Client: The target is a CoA-binding protein from Erysipelothrix: MNKPYEILNASQNFVVVGINNKPETYAHRIYKLLEQKNKTVIGVNPNYTEIDGKTIYPSFLEITDAVDVAVMVVNPKIGINMLESIKEKGINVLWLQPGTVNDALRAKAQELELNVIEACVLAEYAQNEK

The starting minibinder is: GNISASDARELRLFIRAIIETPHDPEVAVDQLFDFFDDVPLSVLAEFLRRANSALSRAFERRINQ

A model of the two together, with the target as the first chain:
Amino acid sequence: MNKPYEILNASQNFVVVGINNKPETYAHRIYKLLEQKNKTVIGVNPNYTEIDGKTIYPSFLEITDAVDVAVMVVNPKIGINMLESIKEKGINVLWLQPGTVNDALRAKAQELELNVIEACVLAEYAQNEK
Amino acid sequence: GNISASDARELRLFIRAIIETPHDPEVAVDQLFDFFDDVPLSVLAEFLRRANSALSRAFERRINQ
């Protein structure tokens, strides 16, 4: 069985970090695909307050809803600074899109005992659903 | 210039995501440079050129079956 795909199927509440207003970007495509799969999706990006009528939060501090998976779609130099807040919110799964991780980020995530998945949401659905 | 094993792995995964989820190539390239901004441009360009050649050969082989 494919563990990253199993996690997508088993999870309901997602955060997409790096969501933006450009429909062609990976962050935007991931957000929309998860909505299409009937997931509850929250966007985090300090550069936005709203995209397409949906509130975008500047950080994890403002999120009051339960979150199962934090999907990181930001440069690891940015993402590493969010890991403590992800842990403090009780988010156990840190999903790292390609290009969002380096050795420092991996070490920090391990120190915080986050469950790291290094995979692509779009690719997982494409490979496992036709 | 050499690319670290970690950066090479991340680049291969990124390129695979582009191929498996085809999209606007200009956006894909822009995002690649945003995510790999620590890799010198000459190193990144050579890595991408080699990856593209290998992919082109694989596609040609499949088309010519």

Consultant: All structures and binding effects here are predicted by computation rather than measured.

Client: I need a binder at least as good as the start. Does the Phe14Leu mutant clear that bar?

Consultant: Yes, it is predicted to match it. A smaller hydrophobic side chain replaces a ring in the binder's first helix, but neither version can be placed reliably on the target. The start remains the working design.

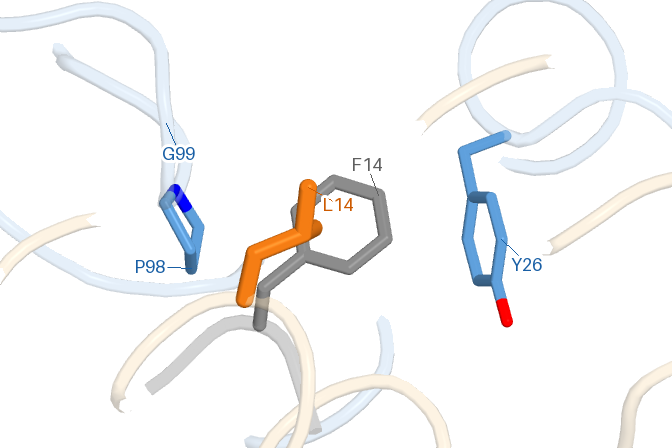
Phe14Leu, with the old side chain in gray, the new in orange, and target Tyr26, Pro98 and Gly99 in blue. Dashes in these pictures mark polar contacts in a single prediction; some don't hold up in repeat predictions, and the text doesn't count them.

Client: Does the Phe35Lys mutant retain less affinity than the working design?

Consultant: Yes, it is expected to retain less. A positive charge replaces a ring in the binder's second helix, though without a dependable pose the cause is unclear.

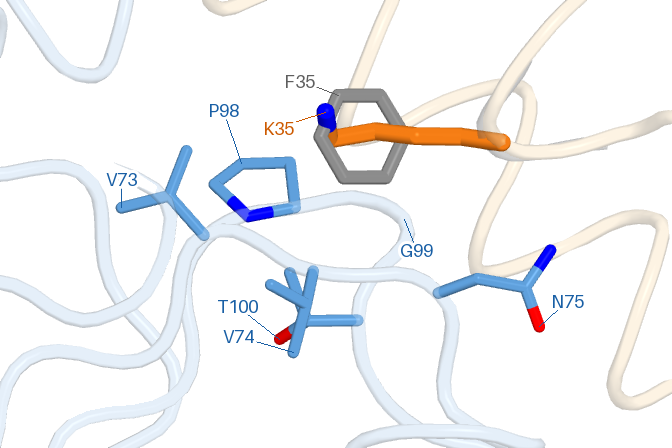
Phe35Lys, with target Val74, Asn75 and Gly99.

Client: How would you describe the impact of Glu10Gln with Phe14Ile?

Consultant: Negative, the predictions suggest. The first helix loses a charge and a ring together, and with the pose unresolved, neither replacement can be singled out.

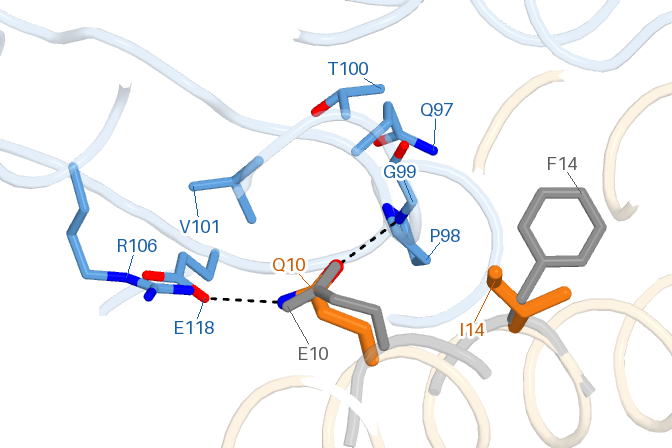
Glu10Gln and Phe14Ile, with target Pro98, Arg106 and Glu118.

Client: Is the binder improved by Phe36Val?

Consultant: It appears not; modelled binding worsens. This loop side chain shrinks, but there are no trustworthy contacts to explain the drop.

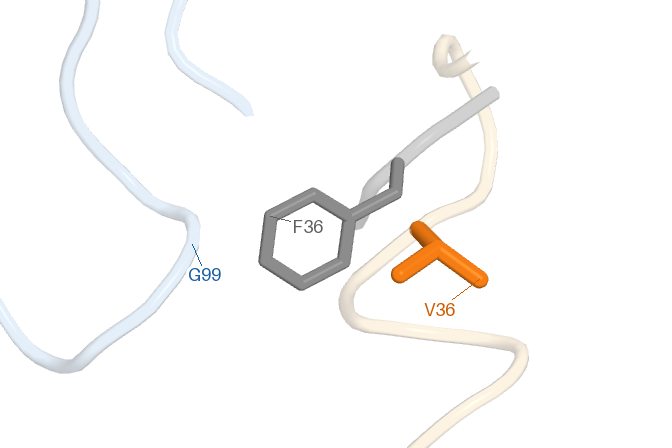
Phe36Val, with target Gly99.

Client: Is it true that Phe14Arg would leave binding unaffected?

Consultant: No, predicted binding drops. Since leucine is tolerated, this first-helix position may prefer a hydrophobic residue, although the binder's placement stays uncertain.

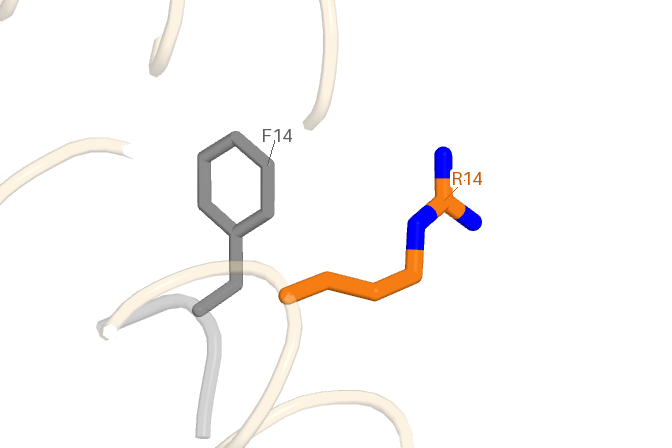
Phe14Arg, with the old binder laid onto the new pose and no target residue near enough to draw.

Client: Is the Phe35Leu mutant a poorer binder than the working design?

Consultant: No, it is predicted to be better, and it becomes the working design. A clear pose emerges: Leu35, in the second helix, rests against target Val74 and Gly99 and makes a backbone hydrogen bond to target Asn75. Since leucine beats phenylalanine and lysine trails it, this patch probably suits a nonpolar side chain of moderate size.

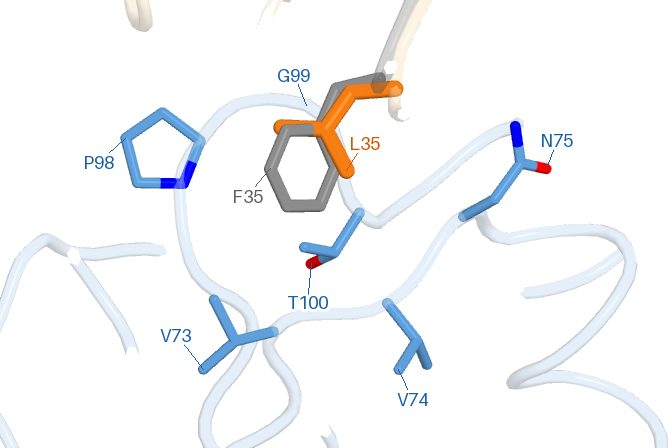
Phe35Leu, with target Val74, Asn75 and Gly99.

Client: Does Ile18Ser at least match that new standard?

Consultant: No, it falls far short in the predictions. Ile18, in the first helix, lies against target Tyr26 and makes a backbone hydrogen bond to it. With serine the pose becomes uncertain, perhaps because a small polar side chain cannot cover the ring.

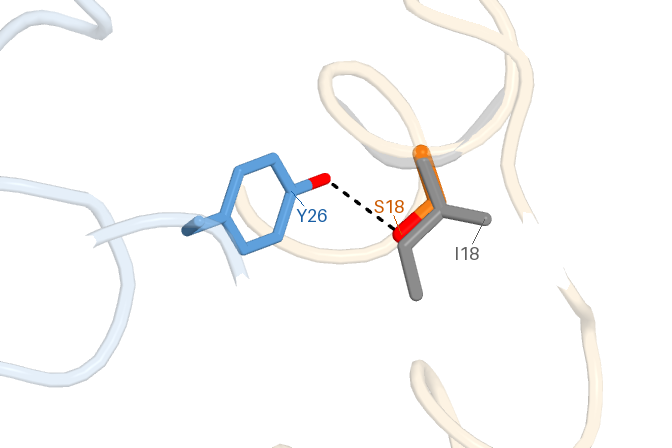
Ile18Ser, with target Tyr26.

Client: Does the Asp38Thr mutant retain less affinity?

Consultant: Yes, far less, as computed. Asp38, in a binder loop, forms a salt bridge with target Lys77. Neutral threonine cannot supply that charge pairing, which may be why the mutant has no reliable pose.

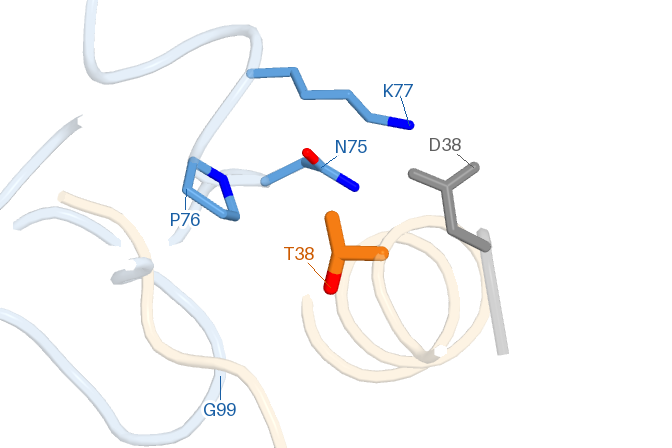
Asp38Thr laid onto the earlier design's pose, with target Asn75, Pro76 and Lys77.

Client: What impact does Pro22Ile have on binding?

Consultant: A large negative one is predicted, and the pose becomes doubtful. This loop proline only grazes target Arg29, so its contacts explain little. Branched isoleucine may distort the loop.

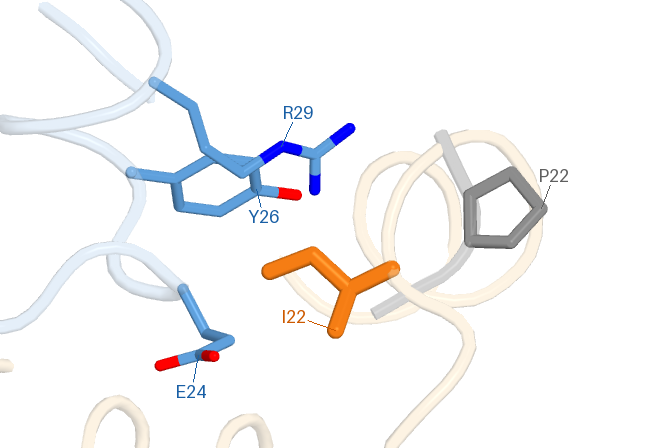
Pro22Ile, with target Glu24, Tyr26 and Arg29.

Client: Is the binder improved by Ile18Ser together with Pro22Gly?

Consultant: It appears so: predicted binding is far better, and both replacements enter the working design. Ser18 keeps the backbone hydrogen bond to target Tyr26 without isoleucine's packing, while Gly22 just brushes target Arg29. Binder His23 now meets target Thr25 and binder Gln31 meets Tyr26, though binder Thr21 loses its hydrogen bond to that tyrosine.

Ile18Ser alone fares far worse, so glycine makes the difference in this background, perhaps by letting the loop bend and settle its neighbours against the target. Whether glycine would help alone is unknown.

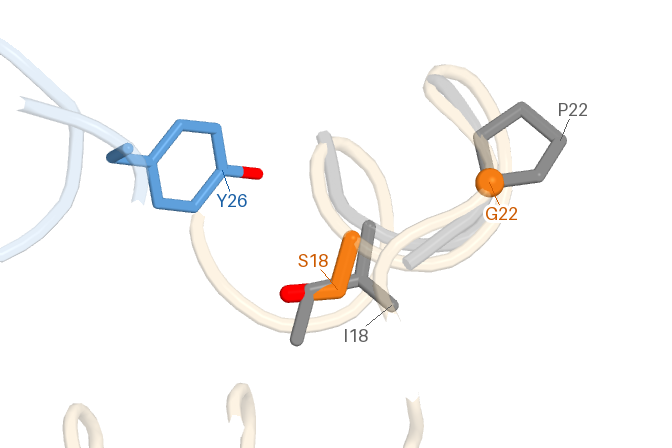
Ile18Ser and Pro22Gly, with target Tyr26.

Client: Would Glu10Thr leave binding unaffected?

Consultant: No, modelled binding drops sharply, leaving no dependable pose. From the first helix, Glu10 forms a salt bridge with target Arg106, hydrogen-bonds to the backbone of target Gly99 and touches target Val101. Shorter, neutral threonine probably cannot replace these contacts, which seem to outweigh any repulsion from nearby target Glu118.

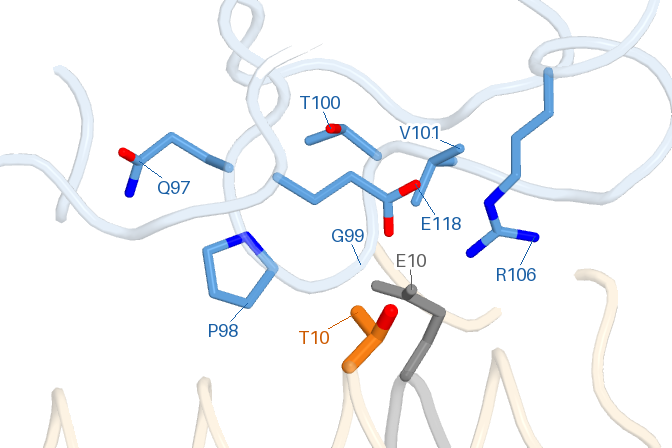
Glu10Thr, with target Gly99, Val101, Arg106 and Glu118.

Client: Is the Gln31Glu mutant a poorer binder?

Consultant: No, it is predicted to be better and is carried forward. Both second-helix residues sit against target Thr25 and Tyr26 and hydrogen-bond to the tyrosine's backbone. Binder Thr21 regains its bond to Tyr26, while binder His23 loses a bond to the backbone of target Glu24 and its packing against target Arg29. A charged carboxylate may accept a stronger hydrogen bond, but the contacts don't settle the cause.

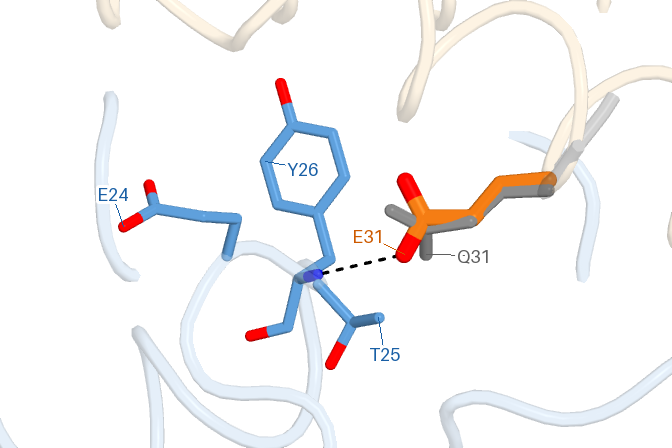
Gln31Glu, with target Glu24, Thr25 and Tyr26.

Client: I need to hold that level. Does Leu13Met manage it?

Consultant: Yes, predicted binding is about equal. Either side chain leans on target Pro98 from the first helix, suggesting that both supply enough nonpolar surface. The working design keeps leucine.

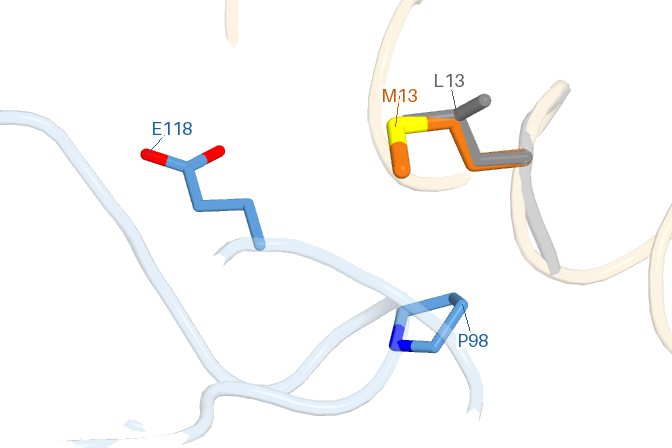
Leu13Met, with target Pro98 and Glu118.

Client: Does the Glu31Tyr mutant retain less affinity?

Consultant: Yes, less is expected. Tyrosine keeps glutamate's contacts, also reaching target Val73 and hydrogen-bonding to the backbone of target Ala27. Elsewhere, binder Ser18 gains a hydrogen bond to target Tyr26, binder Val27 meets that tyrosine, and binder His23 leans on target Arg29. But Tyr26 loses its backbone hydrogen bonds from binder Ala17 and Ser18 and its bond with binder Thr21. The larger residue may disturb a network worth more than the added contacts.

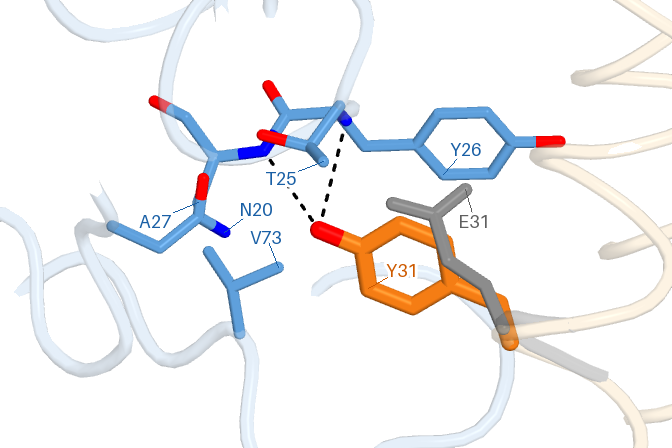
Glu31Tyr, with target Thr25, Tyr26, Ala27 and Val73.

Client: How would you describe the impact of Ser6Glu with Phe36Tyr?

Consultant: Strongly negative, by prediction. Ser6, in the first helix, hardly reaches target Asn102, Asp103 and Arg106. Glutamate presses against the first two, hydrogen-bonds to the Asp103 backbone and forms a salt bridge with Arg106, but sits near Asp103's negative charge. In the loop, Tyr36 keeps phenylalanine's contact with target Gly99 and adds a hydrogen bond to its backbone. Binder Arg9 loses its salt bridge to target Glu118. That loss and the repulsion could explain the result, but neither replacement can be blamed alone.

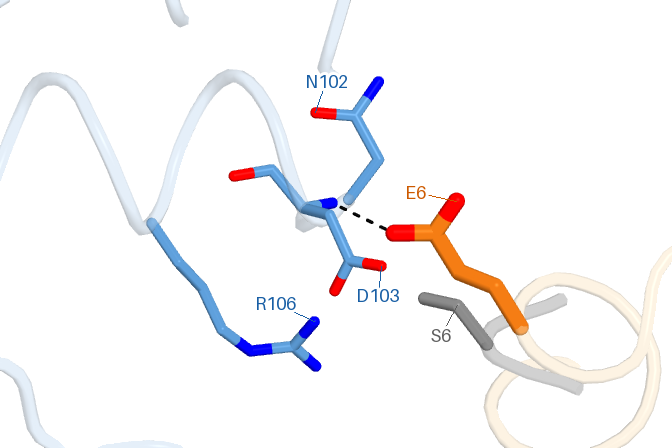
Ser6Glu, with target Asn102, Asp103 and Arg106.

Client: Is the binder improved by Glu20Gln?

Consultant: It appears not; computed binding worsens. Glu20, in the first helix, hydrogen-bonds to target Gln127, whereas glutamine only skims target Ala123, Ala126 and Gln127. Binder Ser18 gains a hydrogen bond to target Tyr26, but binder Leu35 trades its backbone bond to target Asn75 for packing, and binder Asp38 loses its salt bridge to target Lys77. The cost may therefore be spread across the interface.

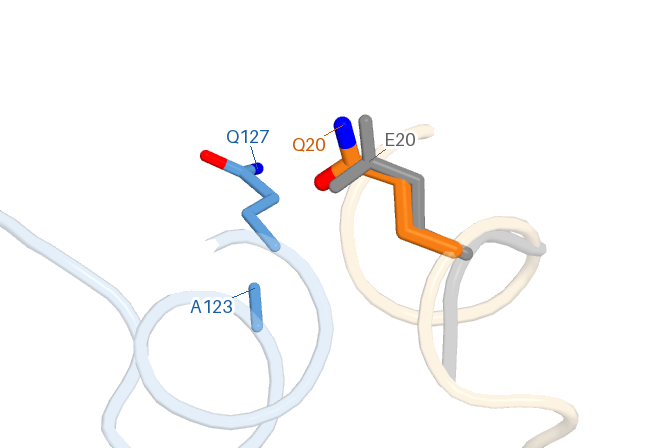
Glu20Gln, with target Ala123 and Gln127.

Client: Which design ranks highest overall?

Consultant: The one carrying Ile18Ser, Pro22Gly, Gln31Glu and Phe35Leu. It has a confidently modelled interface and is predicted to bind far better than the start: GNISASDARELRLFIRASIETGHDPEVAVDELFDLFDDVPLSVLAEFLRRANSALSRAFERRINQ

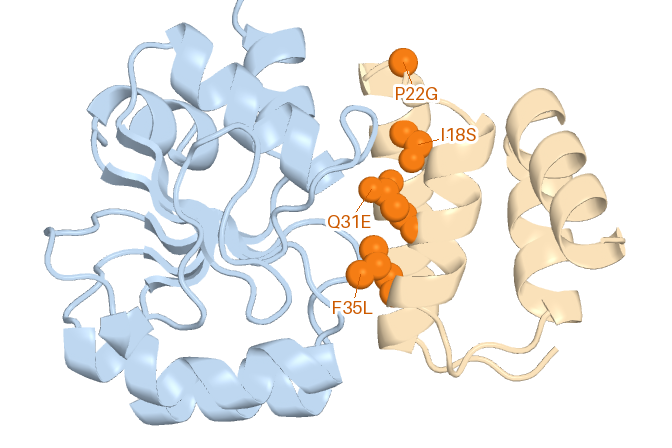
The final complex, with the target pale blue, the binder pale orange and side chains that differ from the start as orange spheres.

Client: What does this target want from a binder?

Consultant: The predictions favor nonpolar contact around target Val74, Pro98 and Gly99. On the binder, that means leucine rather than phenylalanine or lysine at 35, leucine or methionine at 13, and the retained phenylalanines at 14 and 36.

They also favor well-placed acidic residues: binder Glu10 at target Arg106, Asp38 at target Lys77, Glu20 at target Gln127 and Glu31 at the backbone of target Tyr26. Binder Arg9 and Asp37 add salt bridges to target Glu118 and Lys77, respectively. Around Tyr26, the preferred arrangement has hydrogen bonds from binder Ala17, Ser18 and Thr21, with glycine at 22.

They disfavor neutral replacements at binder positions 10, 20 and 38, arginine at 14, isoleucine at 22, valine at 36, and Ser18 without Gly22. Glu31Tyr and the Ser6Glu and Phe36Tyr pair also rank lower despite new local contacts, so judge each replacement by what happens across the whole interface.